The starting design is a 71-residue minibinder that lays a strand and a helix against its target, an NAD-dependent epimerase/dehydratase family protein from Eubacteriales. All structures and effects described here are predictions, and none rests on measured binding.

Target sequence: MMEAVRSEKYIHMSSTAVYQPKVIDTREELFDGYHKELVWCNRSDFPYDEIKRQAECALWQEYRDRKWIAVRYPFVTSKDDYTKRLLFYIEHAIKGMPMHIDNLDSRMSLIHAKEAGEFLAYLVDKDFEGAINGCSDNTVSIREILDYVETKTGKKPIISSSGEAAPYNGEPDHSINTDKAKKLGYLFSNLNDWLWDLVDYYIDITSMNV

Starting design: GPSILDTGPVIISRFIFVSGDDDGELRFEPVEFRFDPDDPVDVKREKLKERAARLILEYRNRDEAEDLDDS

The predicted pose of the binder on its target:
Amino acid sequence: MMEAVRSEKYIHMSSTAVYQPKVIDTREELFDGYHKELVWCNRSDFPYDEIKRQAECALWQEYRDRKWIAVRYPFVTSKDDYTKRLLFYIEHAIKGMPMHIDNLDSRMSLIHAKEAGEFLAYLVDKDFEGAINGCSDNTVSIREILDYVETKTGKKPIISSSGEAAPYNGEPDHSINTDKAKKLGYLFSNLNDWLWDLVDYYIDITSMNV
Amino acid sequence: GPSILDTGPVIISRFIFVSGDDDGELRFEPVEFRFDPDDPVDVKREKLKERAARLILEYRNRDEAEDLDDS
């Protein structure tokens, strides 16, 4: 009733980090914030993953006077990625800087920032409430990225336990199911449609700075 | 009927934390997207796509990096 006179749309930027853990073909039902114990907290009280879980608990348990969409994104990347997490791997491989990588062969899910924004905008006019995954189809491993860089540059990565800790360390072997978005009419890109162009870009800018 | 983009703000929440009041209330960190009412819906939607992509990169990635940097 009140939604007809309220001209507000509520979307929460959530994360696949809410899953404990992510698995192959992770579905939204794997994390249920309605029934997890809500612990009132500050950002510094828990690591990132638990803070995202608690934020969803608060949404679903205490802010029920409005309709929420919680969009669960995996790692977001682009040319403009402020954290430079994907760039880390390309730069270290090309510059011969040792890396400590603990999940070289794990399947990893990504979404391009532009597509994450497009999906959020798509959801604005949907009569939908609840959690929804937003992720490119397909997965990649860090080994596959490093092998691609080696093929393009001739630079073999140096992987060592004494190297600099890599930013995606700790990520489990996983993939993200997007059937719910498909039922709402949204089809995500395949990771291969954009990832290698982005890696090529990172190779180019690293090579210019050598 | 008209798009929600014609009628009100889009509220995007990044993170929820307890405010300083004694009620223990979690607060969203909202960003309100309001649009020029003279803009066509397609223009409003394109602006939303661009702003959302930027917010997602800035806020979400920064939040994850804070765990690594704040030690």
């Amino acid at each position: 009733m009140m939604e007809a006179v309220r001209s507000e749309k509520y979307i929460h930027m959530s994360s696949t980090a809410v899953y404990q853990p992510k698995v192959i073909d992770t579905r939204e039902e794997l994390f249920d914030g309605y029934h997890k114990e809500l612990v009132w907290c500050n950002r510094s009280d828990f690591p990132y993953d638990e803070i995202k879980r608690q934020a969803e608990c608060a949404l679903w348990q205490e802010y029920r006077d409005r309709k929420w969409i919680a969009v669960r994104y995996p790692f977001v990347t682009s040319k403009d990625d402020y954290t430079k997490r994907l760039l880390f791997y390309i730069e270290h491989a090309i510059k011969g800087m040792p890396m400590h990588i603990d999940n070289l062969d794990s399947r990893m899910s990504l979404i391009h920032a532009k597509e994450a924004g497009e999906f959020l905008a798509y959801l604005v006019d949907k009569d939908f409430e609840g959690a929804i995954n937003g992720c490119s189809d397909n997965t990649v491993s860090i080994r596959e990225i490093l092998d691609y860089v080696e093929t393009k540059t001739g630079k073999k990565p140096i992987i060592s336990s004494s190297g600099e800790a890599a930013p995606y360390n700790g990520e489990p072997d996983h993939s993200i199911n997007t059937d719910k978005a498909k039922k709402l009419g949204y089809l995500f890109s395949n990771l291969n449609d954009w990832l290698w162009d982005l890696v090529d870009y990172y190779i180019d800018i690293t090579s210019m700075n050598v | 009927g008209p798009s929600i983009l014609d009628t009100g703000p889009v509220i995007i929440s990044r993170f929820i934390f307890v405010s300083g009041d004694d009620d223990g209330e979690l607060r969203f960190e909202p960003v309100e997207f309001r649009f020029d009412p003279d803009d066509p819906v397609d223009v409003k939607r394109e602006k939303l796509k661009e702003r959302a992509a930027r917010l997602i990169l800035e806020y979400r990635n920064r939040d994850e990096a804070e765990d690594l940097d704040d030690s």

The binder's first strand pairs with the target's K9–M13 strand through backbone hydrogen bonds, and the loop beyond it reaches target W40 and C41. On the binder's helix, L48, A52 and I56 cover a largely nonpolar target surface that includes V76, L120 and V124. Farther along, binder R60, D63, E64 and D67 gather around target Y48. Each variant is built on, and compared with, the current lead, initially this design.

The first variant, L48A with I56M, is expected to reduce affinity sharply. Binder L48 had rested against target A121 and V124, and I56 against target M13, Y73, V76 and A116. The variant cannot be placed reliably, so its contacts are unknown. Shortening one nonpolar anchor while making another longer and more flexible plausibly unseats the helix.

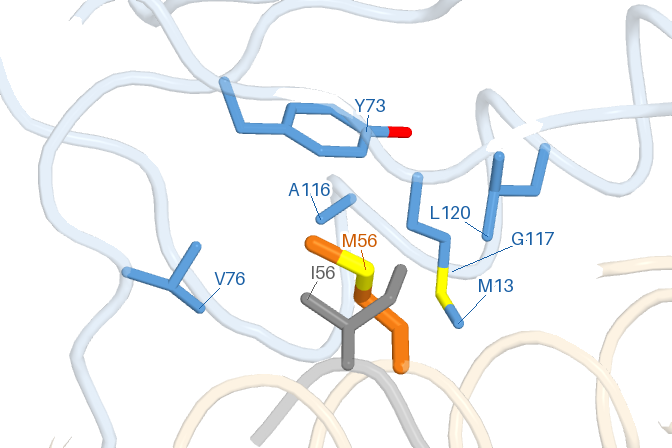
I56M near target M13, Y73, V76 and A116, with the old side chain gray, the new one orange and target residues blue. Dashes in these pictures mark polar contacts in a single prediction; the text counts only contacts that most of the models share.

R14M with F17L leaves expected affinity essentially unchanged. Binder M14 keeps the arginine's contact with target M13 but lacks its backbone-mediated hydrogen bond to target K52. Binder L17 lies against target N42 and R43, which the phenylalanine only grazed, perhaps offsetting that loss and two others among the loop's hydrogen bonds. The starting design remains the current lead.

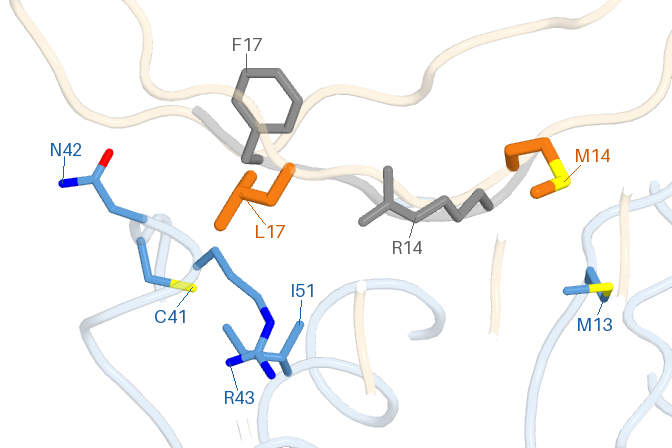
R14M and F17L beside target M13, C41, N42, R43 and I51.

Combining I4L and D63N is expected to reduce affinity. Binder L4 still meets target V124 and D125, trading target S7 for K9. Binder N63 loses the aspartate's hydrogen bond to target R43 and most of its contact with target Y48. Removing a negative charge near target R43 and K52 may be the cost, although the strand pairing also frays at binder P9.

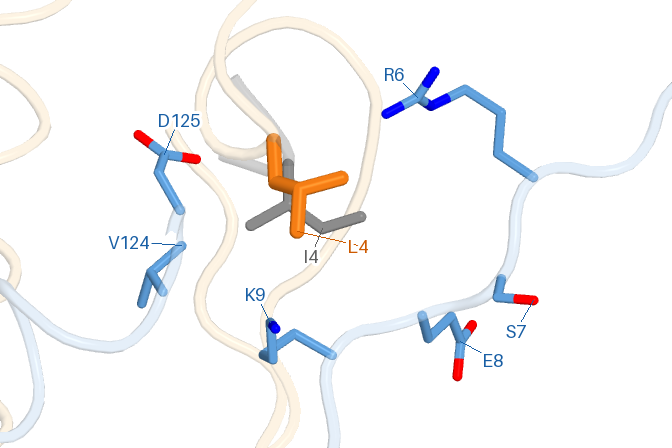
I4L among target S7, K9, V124 and D125.

Affinity is expected to fall with F15V and D63S. Binder F15 had contacted target R43 and I51, whereas valine only brushes target H12. Binder S63 stays against target Y48 but loses the bond to target R43. This second setback involving a neutral residue 63 suggests that the acid is useful, though neither variant isolates it.

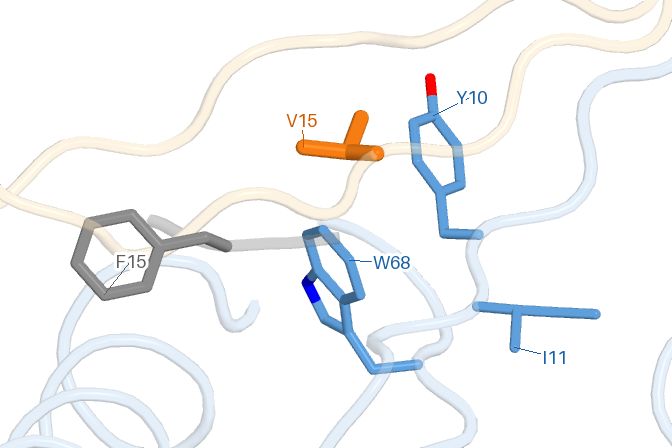
F15V near target Y10, I11 and W68, with the old binder overlaid on the new pose.

For F17M with N61Q, no appreciable change in affinity is expected. Binder residue 17 goes from marginal contact to none that persists. Binder Q61 meets target Y82, giving up the asparagine's hydrogen bond to target D81 and contact with T83. A new salt bridge from binder D63 to target K52 may compensate. Neither mutation is kept.

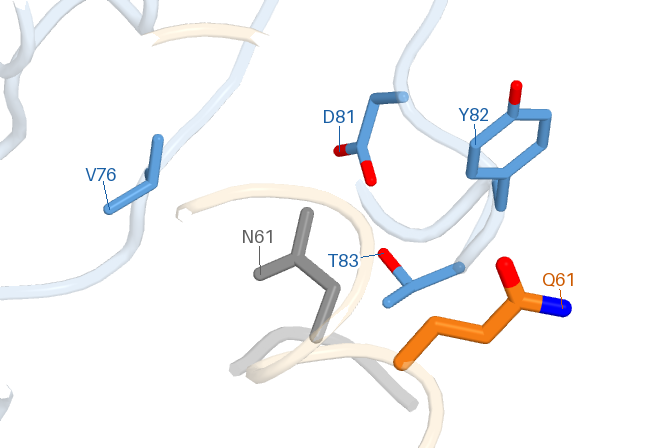
N61Q beside target D81, Y82 and T83.

A large reduction in affinity is expected from L26Y with A52K. Binder L26 had leaned on target W40, and A52 had sat against target G117 and L120. No dependable pose emerges for the variant. Glycine lets a partner helix approach closely, so a long, charged lysine probably fits poorly opposite it, though the tyrosine could also contribute.

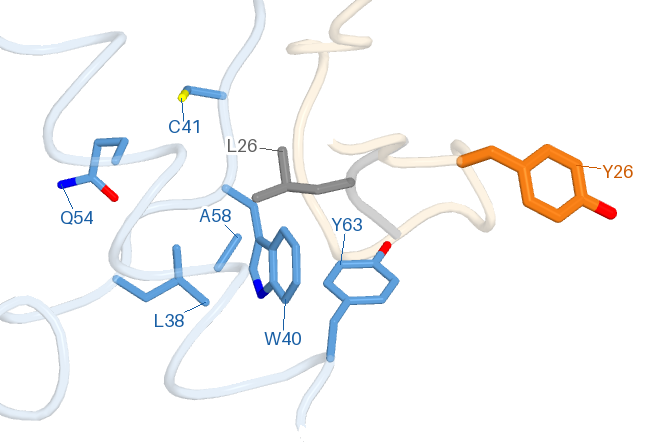
L26Y near target W40, A58 and Y63, with the variant overlaid on the earlier design's pose.

L57W with R60K is expected to lower affinity. Binder W57 touches more of the target than leucine did and hydrogen-bonds to target S78. Binder K60, however, loses the arginine's hydrogen bonds to target S15 and Y48 and to the backbone of target Y73 and P74. Arginine's guanidinium can serve several acceptors across a broad plane, which lysine's single amine apparently cannot match here.

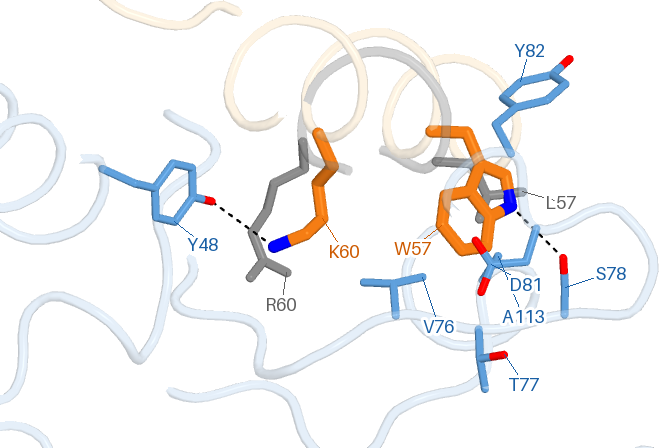
L57W and R60K among target Y48, V76, S78, D81, Y82 and A113.

The pair G24L and E64D is expected to weaken affinity. Binder residue 24 stays at the fringe of the interface with either side chain. Binder E64 had hydrogen-bonded to target Y48 and formed a salt bridge with target R85, but D64 holds no lasting contact. Aspartate keeps the charge and is one carbon shorter, suggesting that this position needs reach.

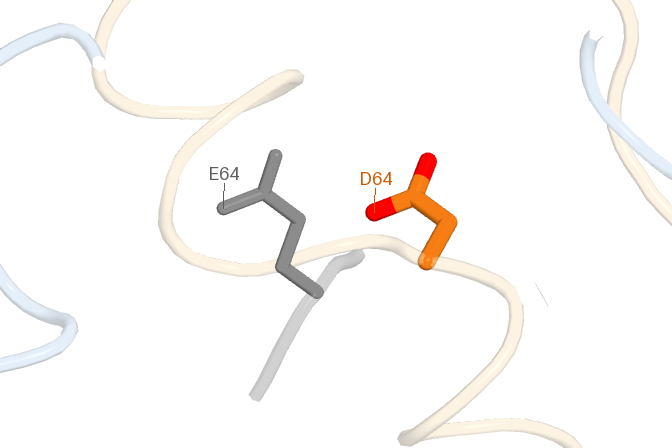
E64D, with the old binder overlaid on the new pose and no target residue close enough to draw.

With R14V and F17L, expected affinity stays about level. Binder V14 meets target L120 in place of M13 and K52, and L17 has no stable partner. The pose shifts, with binder S13 now pairing with target K9. The strand thus seems able to slide along the target's edge with little net effect, and the current lead stands.

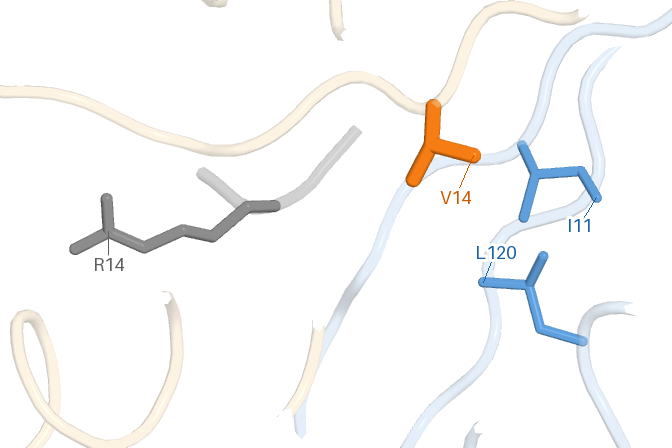
R14V near target I11 and L120, with the old binder overlaid on the new pose.

Introducing G24I and R27W is expected to reduce affinity. Binder I24 only skims target N42, and W27 only skims target R43, where the arginine had no consistent contact. Both add nonpolar bulk with little to bury it against. As with G24L, the backbone of binder L26 loses its hydrogen bond to target Y63, so the loop may depend on glycine's flexibility.

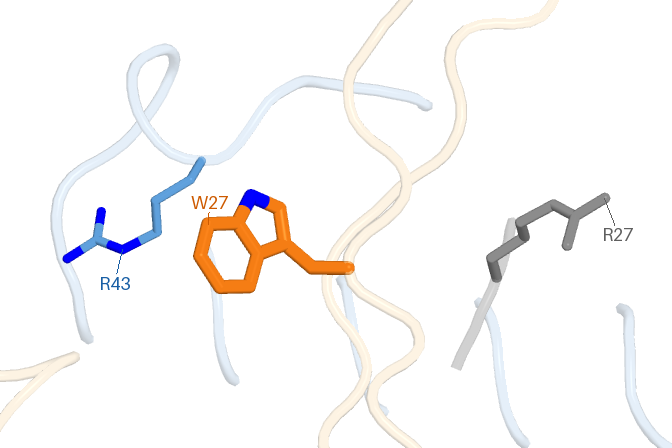
R27W near target R43, with the old binder overlaid on the new pose.

S13T with E64Y is expected to enhance affinity. Binder T13 preserves the serine's backbone pairing with target I11 and M13, a hydrogen bond to target H12 and contact with target W68. Its branched side chain generally suits a strand. Binder Y64 exchanges the glutamate's polar bonds for contact with target T83 and R85, so reach may matter more than charge here. Either mutation could drive the gain, and both enter the current lead.

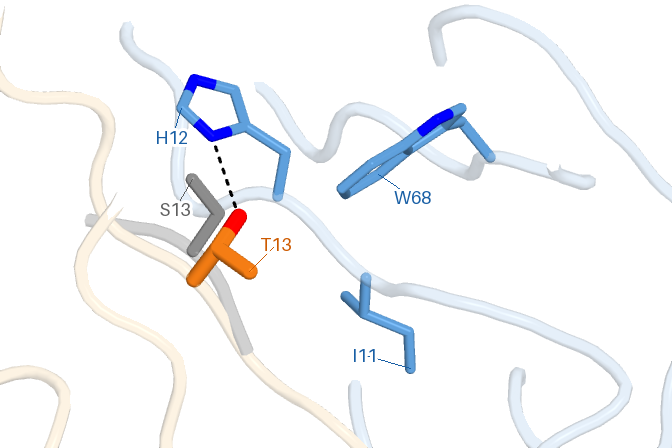
S13T beside target I11, H12 and W68.

Adding F15A and V18P is expected to enhance affinity greatly. In the current lead, binder F15 contacts target H12 and A55, which alanine scarcely reaches. Binder V18 had become only loosely associated with target C41 and N42, whereas P18 sits against target N42 and forms a backbone hydrogen bond with target R43. Proline may hold the loop in a suitable shape, while alanine may leave room for neighbors such as binder F17. Since the variant containing F15V fared worse, shrinking residue 15 is no general remedy. Both mutations are carried forward.

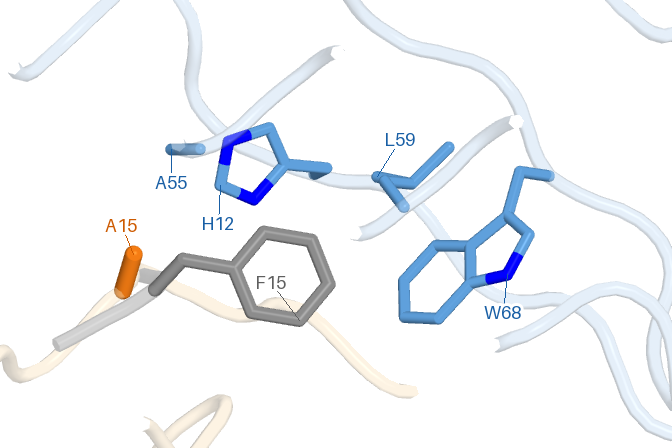
F15A near target H12, A55, L59 and W68.

A drop in affinity is expected when E66Y is joined by D70E. In the current lead, binder E66 and D70 each form a salt bridge with target R43. Binder Y66 lies against that arginine and hydrogen-bonds to the backbone of target S44, while E70 makes only glancing contact with that serine. The new contacts apparently do not repay the loss of both bridges.

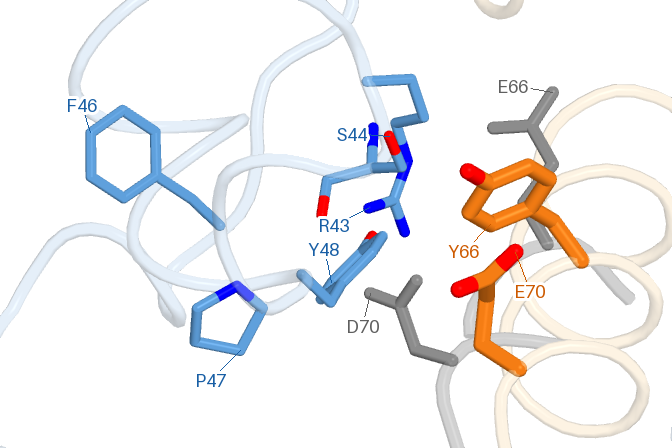
E66Y and D70E near target R43, S44 and Y48.

F17R together with A52V is expected to reduce affinity. Binder F17, marginal at the start, now nestles among target C41, R43, I51, Q54 and A55. Arginine retains only target R43 and I51 and brings like charges together. The ring may have become valuable only in this arrangement, which would fit the earlier tolerance of leucine and methionine. Binder V52 adds target G117 to alanine's contact with L120, but its bulk may strain the fit.

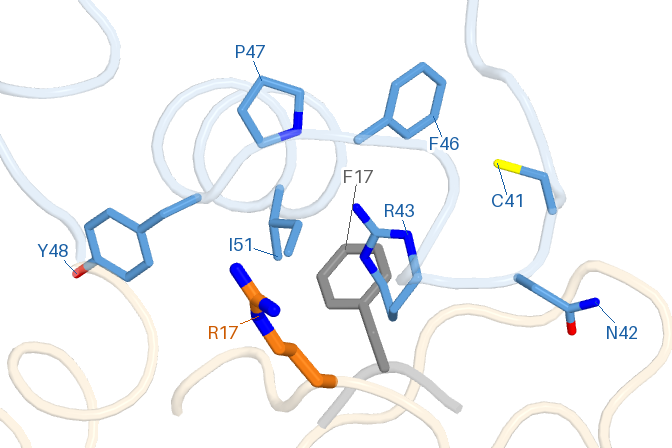
F17R beside target C41, N42, R43 and I51.

Expected affinity falls steeply with G20M and E66D. Binder M20 reaches target W40, where glycine only grazed target N42, but binder F17 loses target C41, Q54 and A55. The shorter D66 no longer forms the salt bridge with target R43. A rearranged loop and the missing bridge could both contribute.

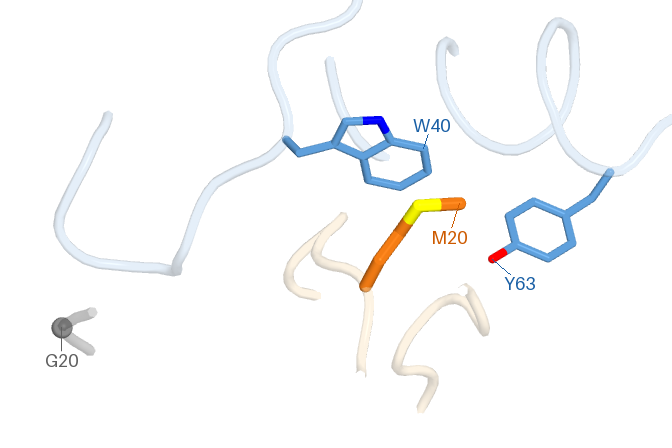
G20M near target W40 and Y63, with the old binder overlaid on the new pose.

The best design overall carries S13T, F15A, V18P and E64Y. It has a confidently modelled interface and is expected to bind far more strongly than the starting design.

Final design: GPSILDTGPVIITRAIFPSGDDDGELRFEPVEFRFDPDDPVDVKREKLKERAARLILEYRNRDYAEDLDDS

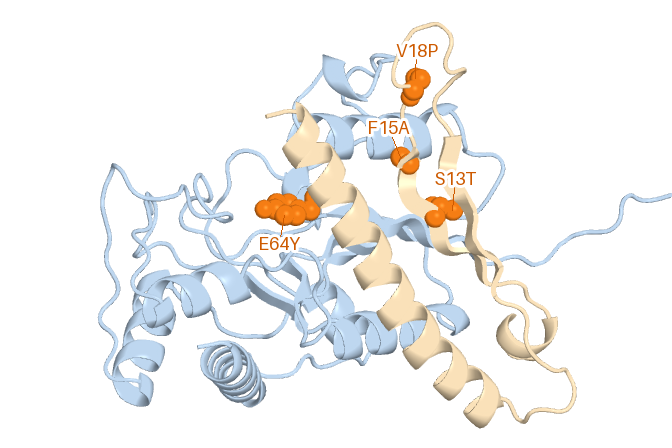
The final complex, with the target pale blue, the binder pale orange and side chains that differ from the start as orange spheres.

The predictions favor a binder that pairs a strand with target I11–M13 and seats a helix beside it, although paired mutations leave each position's share uncertain. On the strand, they favor threonine at binder position 13, with alanine at 15 and proline at 18 flanking a phenylalanine at 17 that lies against target I51 and A55. On the helix, they favor leucine at 48 against target A121 and V124, a small residue at 52 against target L120, and isoleucine at 56 against target M13, V76 and A116.

Toward the helix's far end, the preferred binder residues are arginine at 60 to bond with the target backbone, aspartate at 63 near target Y48 and K52, and tyrosine at 64 to reach target T83 and R85. Glutamate at 66 and aspartate at 70 pair with target R43. The predictions discourage enlarging binder A52, replacing glycines 20 and 24 with bulky side chains, putting positive charge at 17, and shortening or neutralizing the acids that face target R43 and K52.